# What a BetR-Domain Surface Asks of an Antibody

The surface covered here is mostly helical. A greasy patch of leucine and valine lies at its middle, with lysines and arginines around it and a few acidic residues towards one edge. It belongs to a BetR domain protein from Bacillota, and the binder is an antibody Fv, a paired VH and VL. Every structure and every binding result described here comes out of a model; none has been measured.

Target sequence: MDSQALKVELLTKRKKAGDISDALGISKSAFYRKLKGETAFTQVEIVKIREILGITNERMIEIFFNEEVS

Starting antibody: VH: QVQLQESGPGLVKPSETLSLTCTVSGYSKSSGIFSGWIRQPPGKGLEWIGSIDYEGYTLYNPSLKTRVTISVDTSKNQFSLKLSSVTAADTAVYYCARLDLRDDEESGSFHLAIIIWGQGTMVTVSS VL: QSALTQPPSASGSPGQSVTISCTGTSSDVGDLGYVSWYQQHPGKAPKLMIYEDSKRASGVPDRFSGSKSGNTASLTVSGLQAEDEADYYCSSRGSDNHRVFGGGTKLTVL

Predicted structure:
Amino acid sequence: MDSQALKVELLTKRKKAGDISDALGISKSAFYRKLKGETAFTQVEIVKIREILGITNERMIEIFFNEEVS
Amino acid sequence: QVQLQESGPGLVKPSETLSLTCTVSGYSKSSGIFSGWIRQPPGKGLEWIGSIDYEGYTLYNPSLKTRVTISVDTSKNQFSLKLSSVTAADTAVYYCARLDLRDDEESGSFHLAIIIWGQGTMVTVSS
Amino acid sequence: QSALTQPPSASGSPGQSVTISCTGTSSDVGDLGYVSWYQQHPGKAPKLMIYEDSKRASGVPDRFSGSKSGNTASLTVSGLQAEDEADYYCSSRGSDNHRVFGGGTKLTVL
């Protein structure tokens, strides 16, 4: 998971971490652990994030599922 | 020890397109780092134009967005500014800058901070 | 055409303290704003002095300090020195995440 790319989307869409954590039904602390890569986002959480941010499926894959170097 | 250098024509005719390039040295690309453009008309204050990261995400000043295009060439570590349909009001010193994406875990907010400025290049719009 | 209001000038004698204000709204200085301060000497590019309201940039002396209360940010320069004579700009985010700058304050050392 590319945490910096996710932060870029949050900045661009004027979202706070609390906006996402509230929508996911988790604490802000839990969200930050996922953002740091200490725990993983679930598939349901990723789909909700895509919907909240209004990003494409391709961009979602780039952020959450791109395990390639580059 | 990131260094930024602006280049491009110092004189542009009215109605034409202003085109500048910023070359970044000593810098590794990252998805959280933006290159930005700021301008300063002679004797006046600073005006933010816009920014782009290495993945191509842009943020533009709303007052300029219909005339501005910022692009990145990662193979050359270069960022470009194009400002179309220029007038004398676009005469200014143009700076490129490095911006860092910052977050504050307490507030949960995200923002950009301009941390390094180029030396600036004067662009005059005149017949 | 600045969204942030700064006094056009400020002055002080060597060794004194001077405070420069930067007033905006709750959206650009208050709740969602993170204020930065830049120093600009004549003919030079601006230099980051303070970011995130109160954090000093690397290499900036501790006699430069930033604070924020409500919709007003302040830059305080204590122990004023001749080299502090410059223009000072505040900056924050605007309503569309773009950056905005204050109109600038010319600091004169008497």
């Amino acid at each position: 998971m590319d945490s910096q790319a996710l932060k870029v989307e949050l900045l661009t869409k004027r979202k706070k971490a609390g906006d996402i954590s509230d929508a996911l039904g988790i604490s802000k602390s839990a969200f930050y652990r996922k953002l740091k890569g200490e725990t993983a986002f679930t598939q349901v959480e990723i789909v909700k994030i895509r919907e909240i941010l209004g990003i494409t499926n391709e961009r979602m894959i780039e952020i959450f599922f791109n395990e390639e170097v580059s | 020890q990131v260094q930024l250098q602006e280049s491009g024509p110092g004189l542009v005719k009215p109605s034409e397109t202003l085109s500048l390039t910023c070359t970044v040295s000593g810098y590794s690309k990252s998805s959280g780092i933006f290159s930005g453009w700021i301008r300063q008309p002679p004797g006046k204050g600073l005006e933010w134009i816009g920014s782009i990261d290495y993945e191509g995400y842009t943020l533009y000043n709303p007052s300029l967005k219909t005339r501005v295009t910022i692009s990145v060439d990662t193979s050359k570590n270069q960022f470009s500014l194009k400002l179309s349909s220029v007038t004398a009001a676009d005469t200014a010193v143009y700076y490129c800058a490095r911006l860092d994406l910052r977050d504050d875990e307490e507030s949960g907010s995200f923002h950009l901070a301009i941390i390094i400025w180029g030396q600036g290049t004067m662009v005059t719009v005149s017949s | 055409q600045s969204a942030l209001t700064q006094p056009p000038s400020a002055s002080g004698s060597p060794g004194q303290s001077v405070t420069i204000s930067c007033t905006g709204t709750s959206s650009d200085v208050g709740d969602l704003g993170y204020v930065s301060w830049y120093q600009q000497h004549p003919g030079k590019a601006p230099k980051l002095m303070i970011y995130e309201d109160s954090k000093r940039a690397s290499g900036v002396p501790d006699r430069f300090s930033g604070s924020k209360s409500g919709n007003t940010a302040s830059l305080t320069v204590s122990g004023l020195q001749a080299e502090d004579e410059a223009d000072y700009y505040c900056s924050s985010r605007g309503s569309d995440n773009h950056r905005v700058f204050g109109g600038g304050t010319k600091l004169t050392v008497l």

Residues marked H: or L: belong to the antibody's heavy or light chain, and unmarked residues belong to the target. Numbers simply count along each chain, so they are not a standard antibody scheme.

In the starting model, H:F34, H:L101, H:F110 and H:L112 cover the greasy patch around V8, L10 and L11. Charged pairs surround it: H:D103 with K7, H:E105 with K36, and H:E55 with R59. H:Y57 hydrogen-bonds to E9 and R59. The side chain of L:N97 hydrogen-bonds to the backbone of L11, and H:G108 pairs backbone to backbone with A17. Each variant below is compared with the parent, the best design so far.

## H:Y54H, H:E105D and H:F110L

What happens when CDR-H2 takes H:Y54H while CDR-H3 takes H:E105D and H:F110L?

Prediction: the variant scores far below the parent, which stays. H:Y54 has no steady target contact, but H:E105 packs on Y32 and pairs with K36, and H:F110 lies across K7, L10 and L11. The model finds no dependable placement for the variant, so its new contacts cannot be read. Losing the aromatic ring at 110 may weaken the greasy core, though the three mutations are not separated.

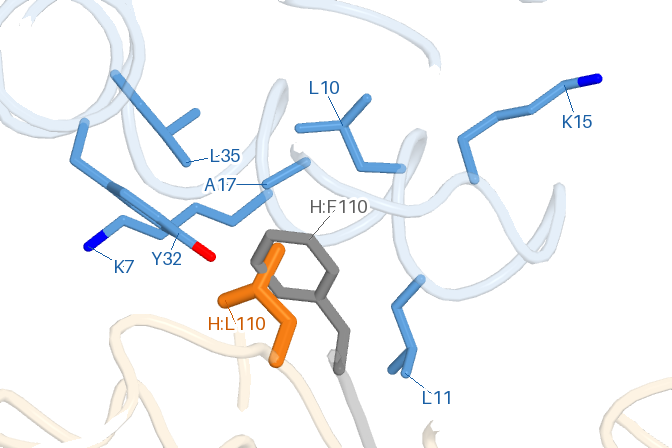
Close-up of H:F110L, with the old side chain in gray, the new one in orange and target residues, including K7, L10 and L11, in blue. Here and below, any dashes link polar atoms that lie close in one sampled model; a bond that most other predictions lack is treated as absent in the text.

## H:Y54H and L:D96E

H:Y54H returns, now beside L:D96E in CDR-L3. Does one extra carbon in an acidic side chain matter?

Prediction: this pair is computed to be favorable, and it becomes the parent. L:D96 only grazes R14, whereas L:E96 forms a salt bridge with it. The likely reason is reach, since glutamate is longer than aspartate. H:H54 still makes no steady contact. Elsewhere H:S31 now packs on Q4 and H:L59 on L11, so the gain cannot be pinned on position 96 alone.

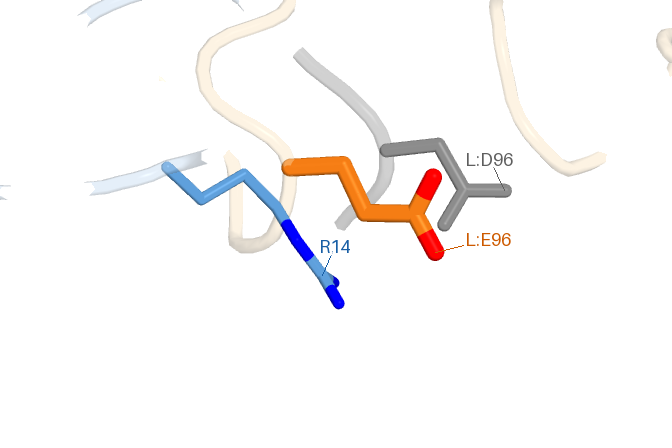
Close-up of L:D96E beside target residue R14.

## H:S31T and H:F110I

Can a slightly larger H:S31T in CDR-H1 go with a branched, non-aromatic H:F110I in CDR-H3?

Prediction: the variant is disfavored by the calculation, and the parent stays. H:T31 keeps its packing on Q4 and adds a backbone hydrogen bond there, but loses A5. H:F110 spans K7, L10, L11, K16 and A17; H:I110 keeps only L10 and L11. Isoleucine lacks the flat ring, which plausibly explains the smaller footprint. The salt bridge from H:E55 to R59 also disappears.

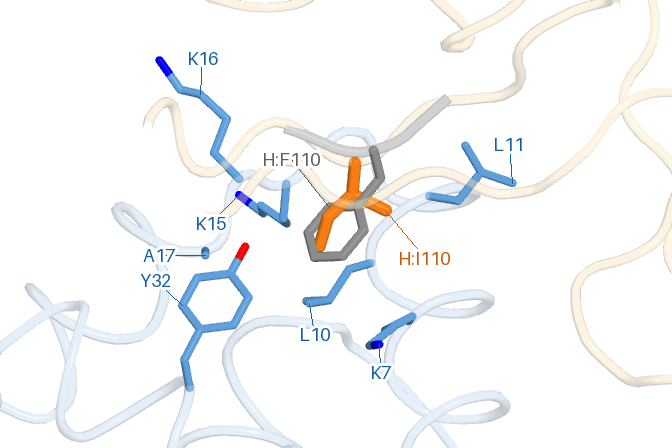
Close-up of H:F110I among target residues including K7, L10, L11 and K16.

## H:Y57E, H:D103E and H:L112Y

What if CDR-H2 gains an acid through H:Y57E, while CDR-H3 takes H:D103E and H:L112Y?

Prediction: the variant scores far below the parent, which is kept. H:Y57 packs on V8, E9 and R59 and hydrogen-bonds to the last two; H:E57 holds nothing steadily. An acid near E9 would meet like charge, a plausible cause of that loss. H:E103 keeps its salt bridge with K7, and H:Y112 still packs on L11. The whole pose shifts, however, so no single mutation can take the blame.

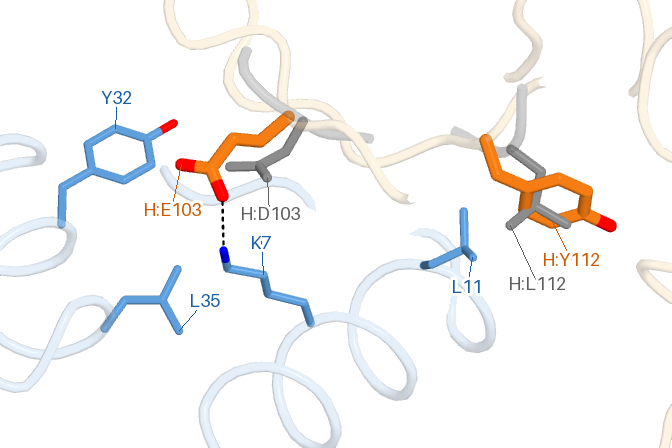
Close-up of H:D103E and H:L112Y near target residues K7, L11, Y32 and L35.

## H:E55D and L:N97D

One mutation shortens an acid in CDR-H2, H:E55D. The other turns an amide into an acid in CDR-L3, L:N97D. How does the pair fare?

Prediction: it is computed to be unfavorable, and the parent remains. H:E55 has a salt bridge with R59; H:D55 loses it and sits near D2, another acid. L:N97 gives up its hydrogen bond to the backbone of L11 and its packing there, gaining a salt bridge with R14 and contact with T12. The new charge pair evidently does not offset the combined losses, perhaps because aspartate at 55 is too short to keep R59.

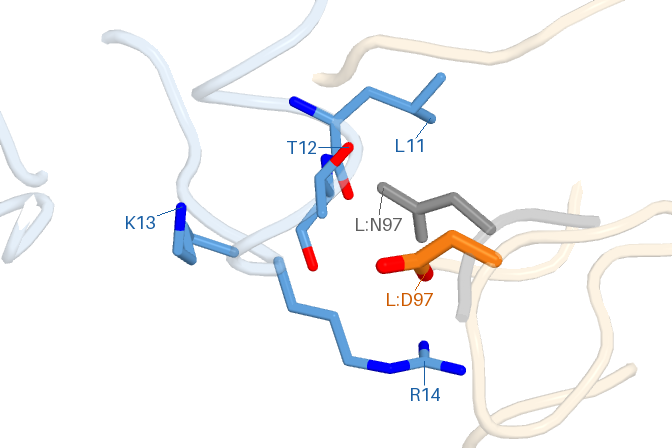
Close-up of L:N97D near target residues L11, T12, K13 and R14, with the old binder laid onto the new pose.

## H:D100I, H:D103V and L:E96D

Two CDR-H3 acids become greasy, H:D100I and H:D103V, and CDR-L3 reverts through L:E96D. Does this target accept the trade?

Prediction: the variant is strongly disfavored by the calculation, and the parent stays. H:D103 packs on K7, forms a salt bridge with it and hydrogen-bonds to Y32. H:V103 merely grazes Y32, as expected of a side chain with neither charge nor polar group. L:D96 loses the salt bridge with R14. Position 100 has no steady contact in either design, and the three effects remain entangled.

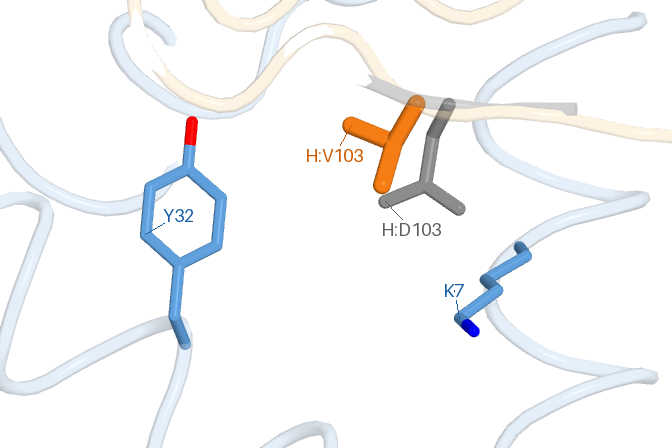
Close-up of H:D103V beside target residues K7 and Y32.

## H:F34L and H:S107K

Will leucine do for phenylalanine in CDR-H1, H:F34L, with a lysine added in CDR-H3, H:S107K?

Prediction: the variant scores far below the parent, which is unchanged. H:F34 packs on V8 and L11, but H:L34 scarcely meets V8. A smaller side chain without a ring probably covers less of the patch. Position 107 stays at the fringe of K16 and K28 either way. H:S31 and H:L59 also lose their packing, so the damage is wider than one residue.

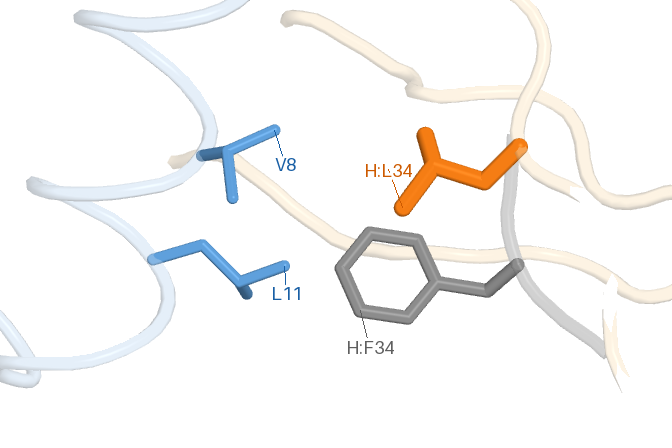
Close-up of H:F34L beside target residues V8 and L11.

## H:Y57R and H:S107N

Position 57 of CDR-H2 lies between an acid and an arginine. What does a positive charge do there, H:Y57R, alongside H:S107N in CDR-H3?

Prediction: the pair is favored by the calculation and becomes the parent. H:Y57 packs on V8, E9 and R59 and hydrogen-bonds to E9 and R59. H:R57 exchanges this for a salt bridge with E9 while still packing on R59, despite the like charge. Opposite charge at E9 is a reasonable explanation. H:N107 only brushes K28, so its share is unclear.

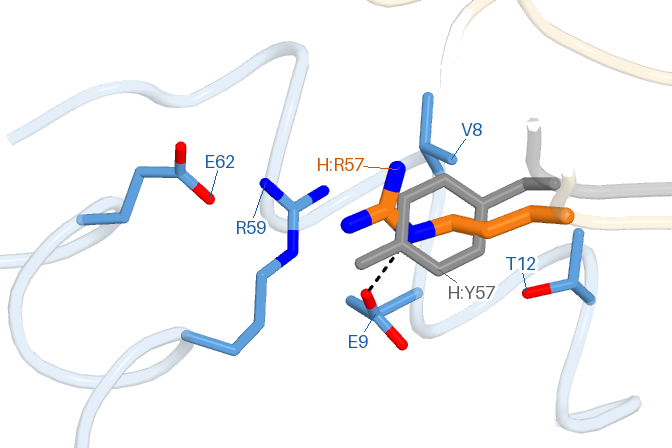
Close-up of H:Y57R near target residues including V8, E9 and R59.

## H:D103E, H:E105D and H:S109A

Swap the acid lengths in CDR-H3 with H:D103E and H:E105D, then remove a hydroxyl with H:S109A. Does total charge suffice?

Prediction: the variant is computed to be highly unfavorable, and the parent stays. H:E103 keeps Y32 but loses both packing and salt bridge at K7. H:D105 loses Y32 and K36 altogether, perhaps because it is shorter. H:A109 keeps a faint touch on K16. The backbone bond from H:E106 to K28 goes too. Net charge is unchanged, so placement appears to matter, though the mutations cannot be ranked.

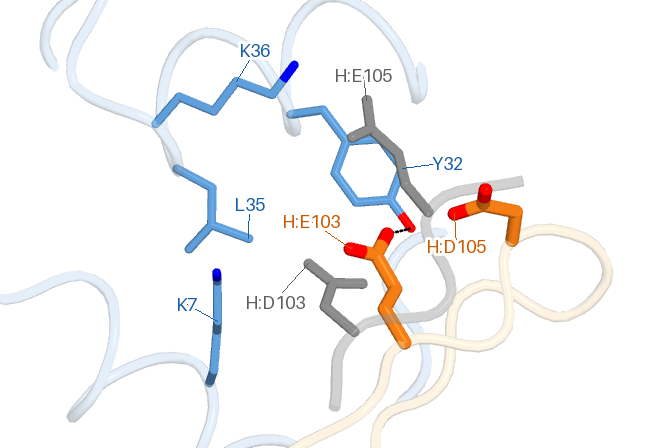
Close-up of H:D103E and H:E105D near target residues K7, Y32, L35 and K36.

## H:F34Y, H:D104W and L:N97V

Three loops change: H:F34Y in CDR-H1, H:D104W in CDR-H3 and L:N97V in CDR-L3. Can the interface absorb them together?

Prediction: the variant scores far below the parent, which is retained. H:F34 packs on V8, L11 and T12, H:D104 just grazes Y32, and L:N97 hydrogen-bonds to the backbone of L11. No trustworthy pose emerges for the variant. Valine's side chain cannot make that hydrogen bond, which may contribute, but the mutations at 34 and 104 are equally open to suspicion.

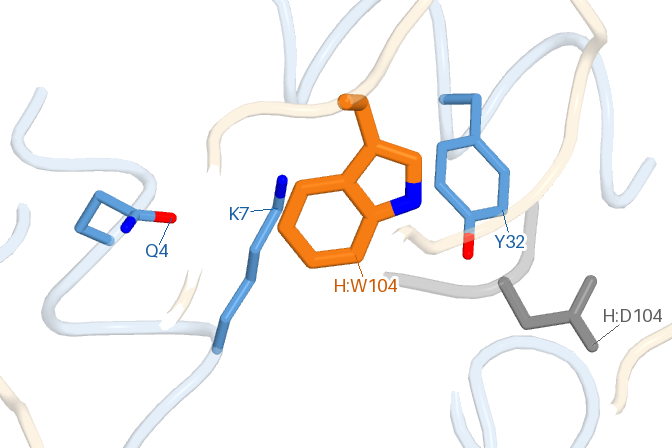
Close-up of H:D104W near target residues Q4, K7 and Y32, with the variant laid onto the earlier design's pose.

## H:S31M, H:R57E and H:E105D

What follows from a long greasy side chain in CDR-H1, H:S31M, a reversed charge in CDR-H2, H:R57E, and a shorter acid in CDR-H3, H:E105D?

Prediction: this variant is heavily disfavored by the calculation, and the parent stays. H:S31 packs on Q4 and A5, H:R57 pairs with E9, and H:E105 reaches Y32 and K36. The model cannot settle where the variant sits. Glutamate at 57 would face E9 with like charge, a plausible part of the problem, but not an isolated one.

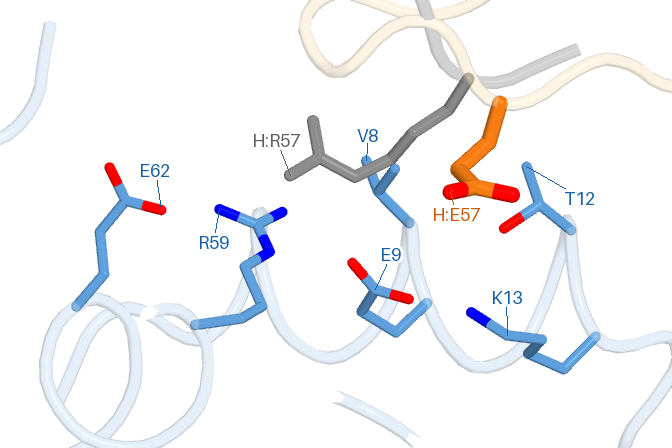
Close-up of H:R57E near target residues including E9 and R59, with the variant laid onto the earlier design's pose.

## H:G108L and H:L112S

In CDR-H3, H:G108L adds a side chain where there is none, and H:L112S replaces a greasy one with a small polar one. What is the result?

Prediction: the variant scores far below the parent, which carries on. H:G108 pairs backbone to backbone with A17, and H:L112 packs on L11. The variant's placement is too uncertain to show what replaces them. Added bulk at 108 and lost greasy surface at 112 are both reasonable suspects, and nothing here separates them.

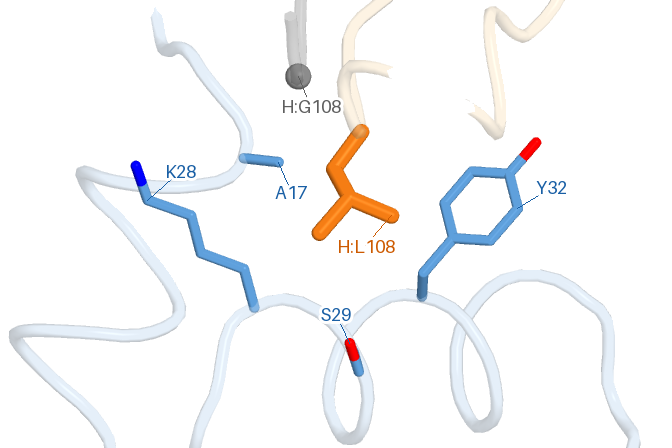
Close-up of H:G108L near target residues A17, K28, S29 and Y32.

## H:R57K and H:L59Y

H:R57K keeps the positive charge in CDR-H2, and H:L59Y enlarges a greasy neighbor. Is arginine's charge all that counts?

Prediction: the variant is computed to be strongly unfavorable, and the parent holds. H:K57 loses the salt bridge with E9 and the packing on R59, leaving only like charge near R59. H:Y59 drops L11 and just meets V8. Positive charge alone seems insufficient at 57, though the second mutation clouds this. H:H54 gains contacts with D2, Q4 and A5, while H:F34, H:L101 and H:D103 each lose some.

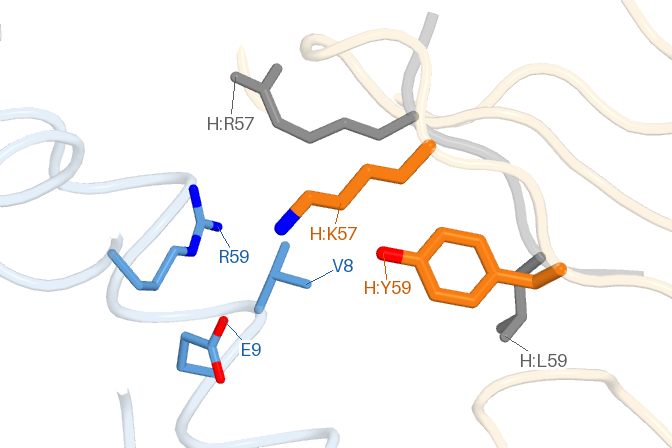
Close-up of H:R57K and H:L59Y near target residues V8, E9 and R59, with the old binder laid onto the new pose.

## H:R57Y, H:L101S and H:E106Q

H:R57Y restores the original CDR-H2 residue, while H:L101S and H:E106Q alter CDR-H3. Which matters more, the familiar or the new?

Prediction: the variant scores far below the parent, which stays in place. H:L101 packs on K7, V8 and L11, and serine is small and polar, a likely handicap there. H:E106 touches K28 through its backbone, so changing its side chain does not directly remove that bond. With no reliable pose, the cause stays open.

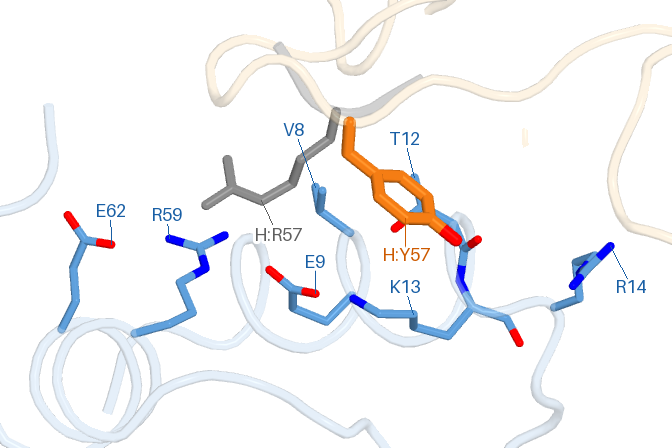
Close-up of H:R57Y near target residues including V8, E9, R14 and R59, with the variant laid onto the earlier design's pose.

## H:D53W and L:R93L

Now two positions gain greasy surface: H:D53W in CDR-H2 and L:R93L in CDR-L3. Do more contacts mean a better design?

Prediction: the variant is disfavored by the calculation, and the parent remains. H:W53 packs on Q4, A5 and V8, where H:D53 only brushes V8. L:L93 packs on L11 and adds a backbone bond to R14, leaving behind the like charge near K16. Against this, H:S31 loses Q4 and H:R57 its packing on R59. These contacts do not really explain the result.

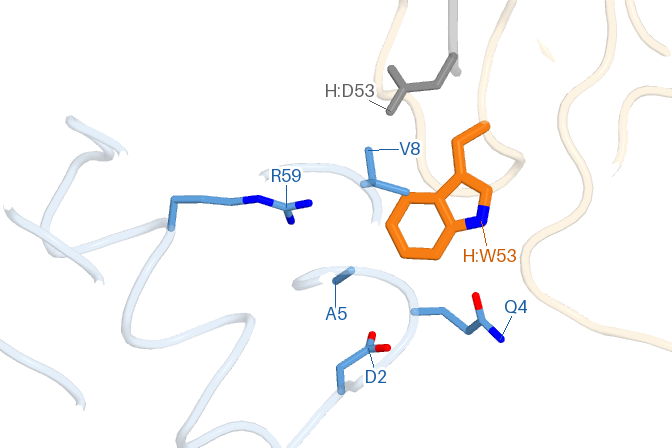
Close-up of H:D53W near target residues D2, Q4, A5, V8 and R59.

## H:H111S, H:A113L and L:D31N

Can mutations with almost no direct contact matter? H:H111S and H:A113L sit in CDR-H3, L:D31N in CDR-L1.

Prediction: the trio is computed to be favorable and becomes the parent. Position 111 barely meets L11 before and after, and the other two touch nothing steadily in either design. The one listed shift is at H:R57, whose packing moves from R59 to T12. The contacts leave the improvement unexplained, and no single mutation earns the credit.

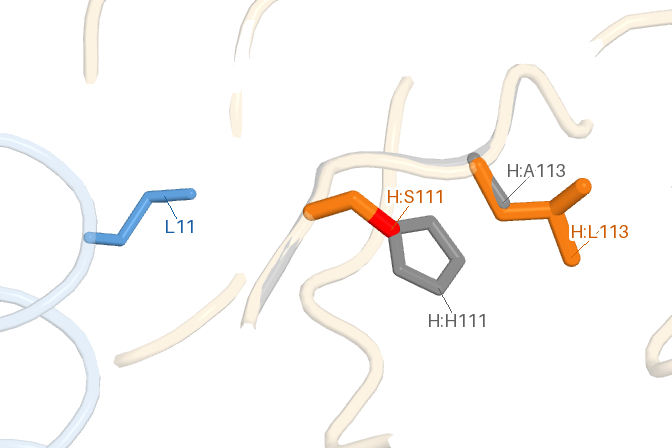
Close-up of H:H111S and H:A113L near target residue L11.

## H:E105D and L:E96D

Two glutamates shorten together, H:E105D in CDR-H3 and L:E96D in CDR-L3. Is either length dispensable?

Prediction: the variant scores below the parent, which stands. H:E105 packs on Y32 and pairs with K36; H:D105 reaches neither, plausibly because it is shorter. L:D96 still packs on R14, as L:E96 does. H:D103 loses packing on K7, and H:L59 loses R14. The clearest direct loss is at 105, but the pair does not prove which mutation costs more.

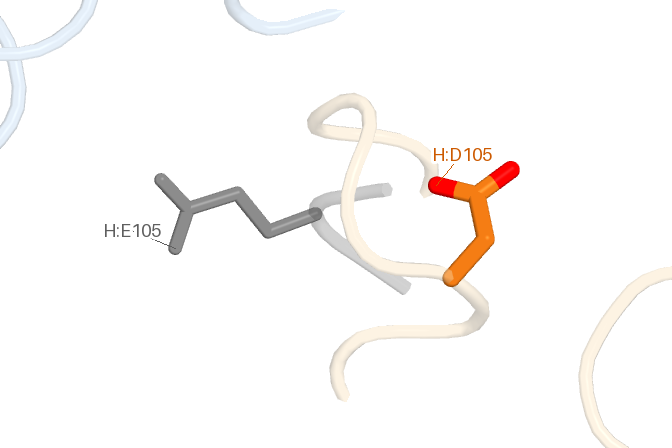
Close-up of H:E105D, with the old binder laid onto the new pose and no target residue close enough to be drawn.

## The design that remains

The overall best is the parent carrying H:Y54H, H:Y57R, H:S107N, H:H111S, H:A113L, L:D31N and L:D96E. It is computed to be far more favorable than the starting antibody, with a confidently modelled interface.

Final antibody: VH: QVQLQESGPGLVKPSETLSLTCTVSGYSKSSGIFSGWIRQPPGKGLEWIGSIDHEGRTLYNPSLKTRVTISVDTSKNQFSLKLSSVTAADTAVYYCARLDLRDDEENGSFSLLIIIWGQGTMVTVSS VL: QSALTQPPSASGSPGQSVTISCTGTSSDVGNLGYVSWYQQHPGKAPKLMIYEDSKRASGVPDRFSGSKSGNTASLTVSGLQAEDEADYYCSSRGSENHRVFGGGTKLTVL

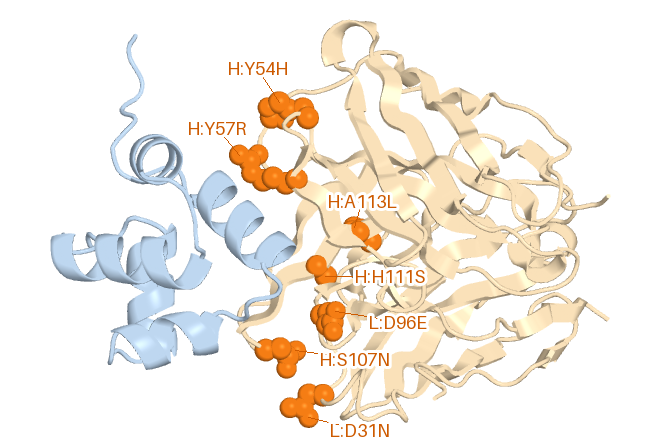
The whole final complex, with the target in pale blue, the binder in pale orange and the side chains that differ from the start as orange spheres.

## What this target wants from a binder

The predictions favor a greasy center. H:F34, H:L101, H:F110 and H:L112 cover V8, L10 and L11, with H:L59 beside them. Keep phenylalanine at 34 and 110: leucine and tyrosine at the first, and leucine and isoleucine at the second, all appear in disfavored variants. Leucine is the safer choice at 59, 101 and 112. Each of these mutations had company, so the advice is strong in pattern but not proven residue by residue.

Around that center, charge needs the right position and length. H:D103 suits K7 and Y32; valine and glutamate there both come with large predicted losses. H:E105 suits Y32 and K36, and aspartate is disfavored in every combination tried. At 57, arginine opposite E9 is preferred. Tyrosine serves the starting design, while glutamate and lysine appear only in strongly disfavored variants. Glutamate at H:55 and L:96 also looks preferable to aspartate, with the same caution about combined mutations.

Keep L:N97, whose side chain bonds to the backbone of L11, and H:G108, which meets A17 through its backbone. Avoid acids facing E9, shortened acids opposite the lysines, and bulk at 108. Finally, do not simply count contacts: the tryptophan and leucine variant gains several and is still disfavored, while the mutations at H:111, H:113 and L:31 are favored together with hardly any.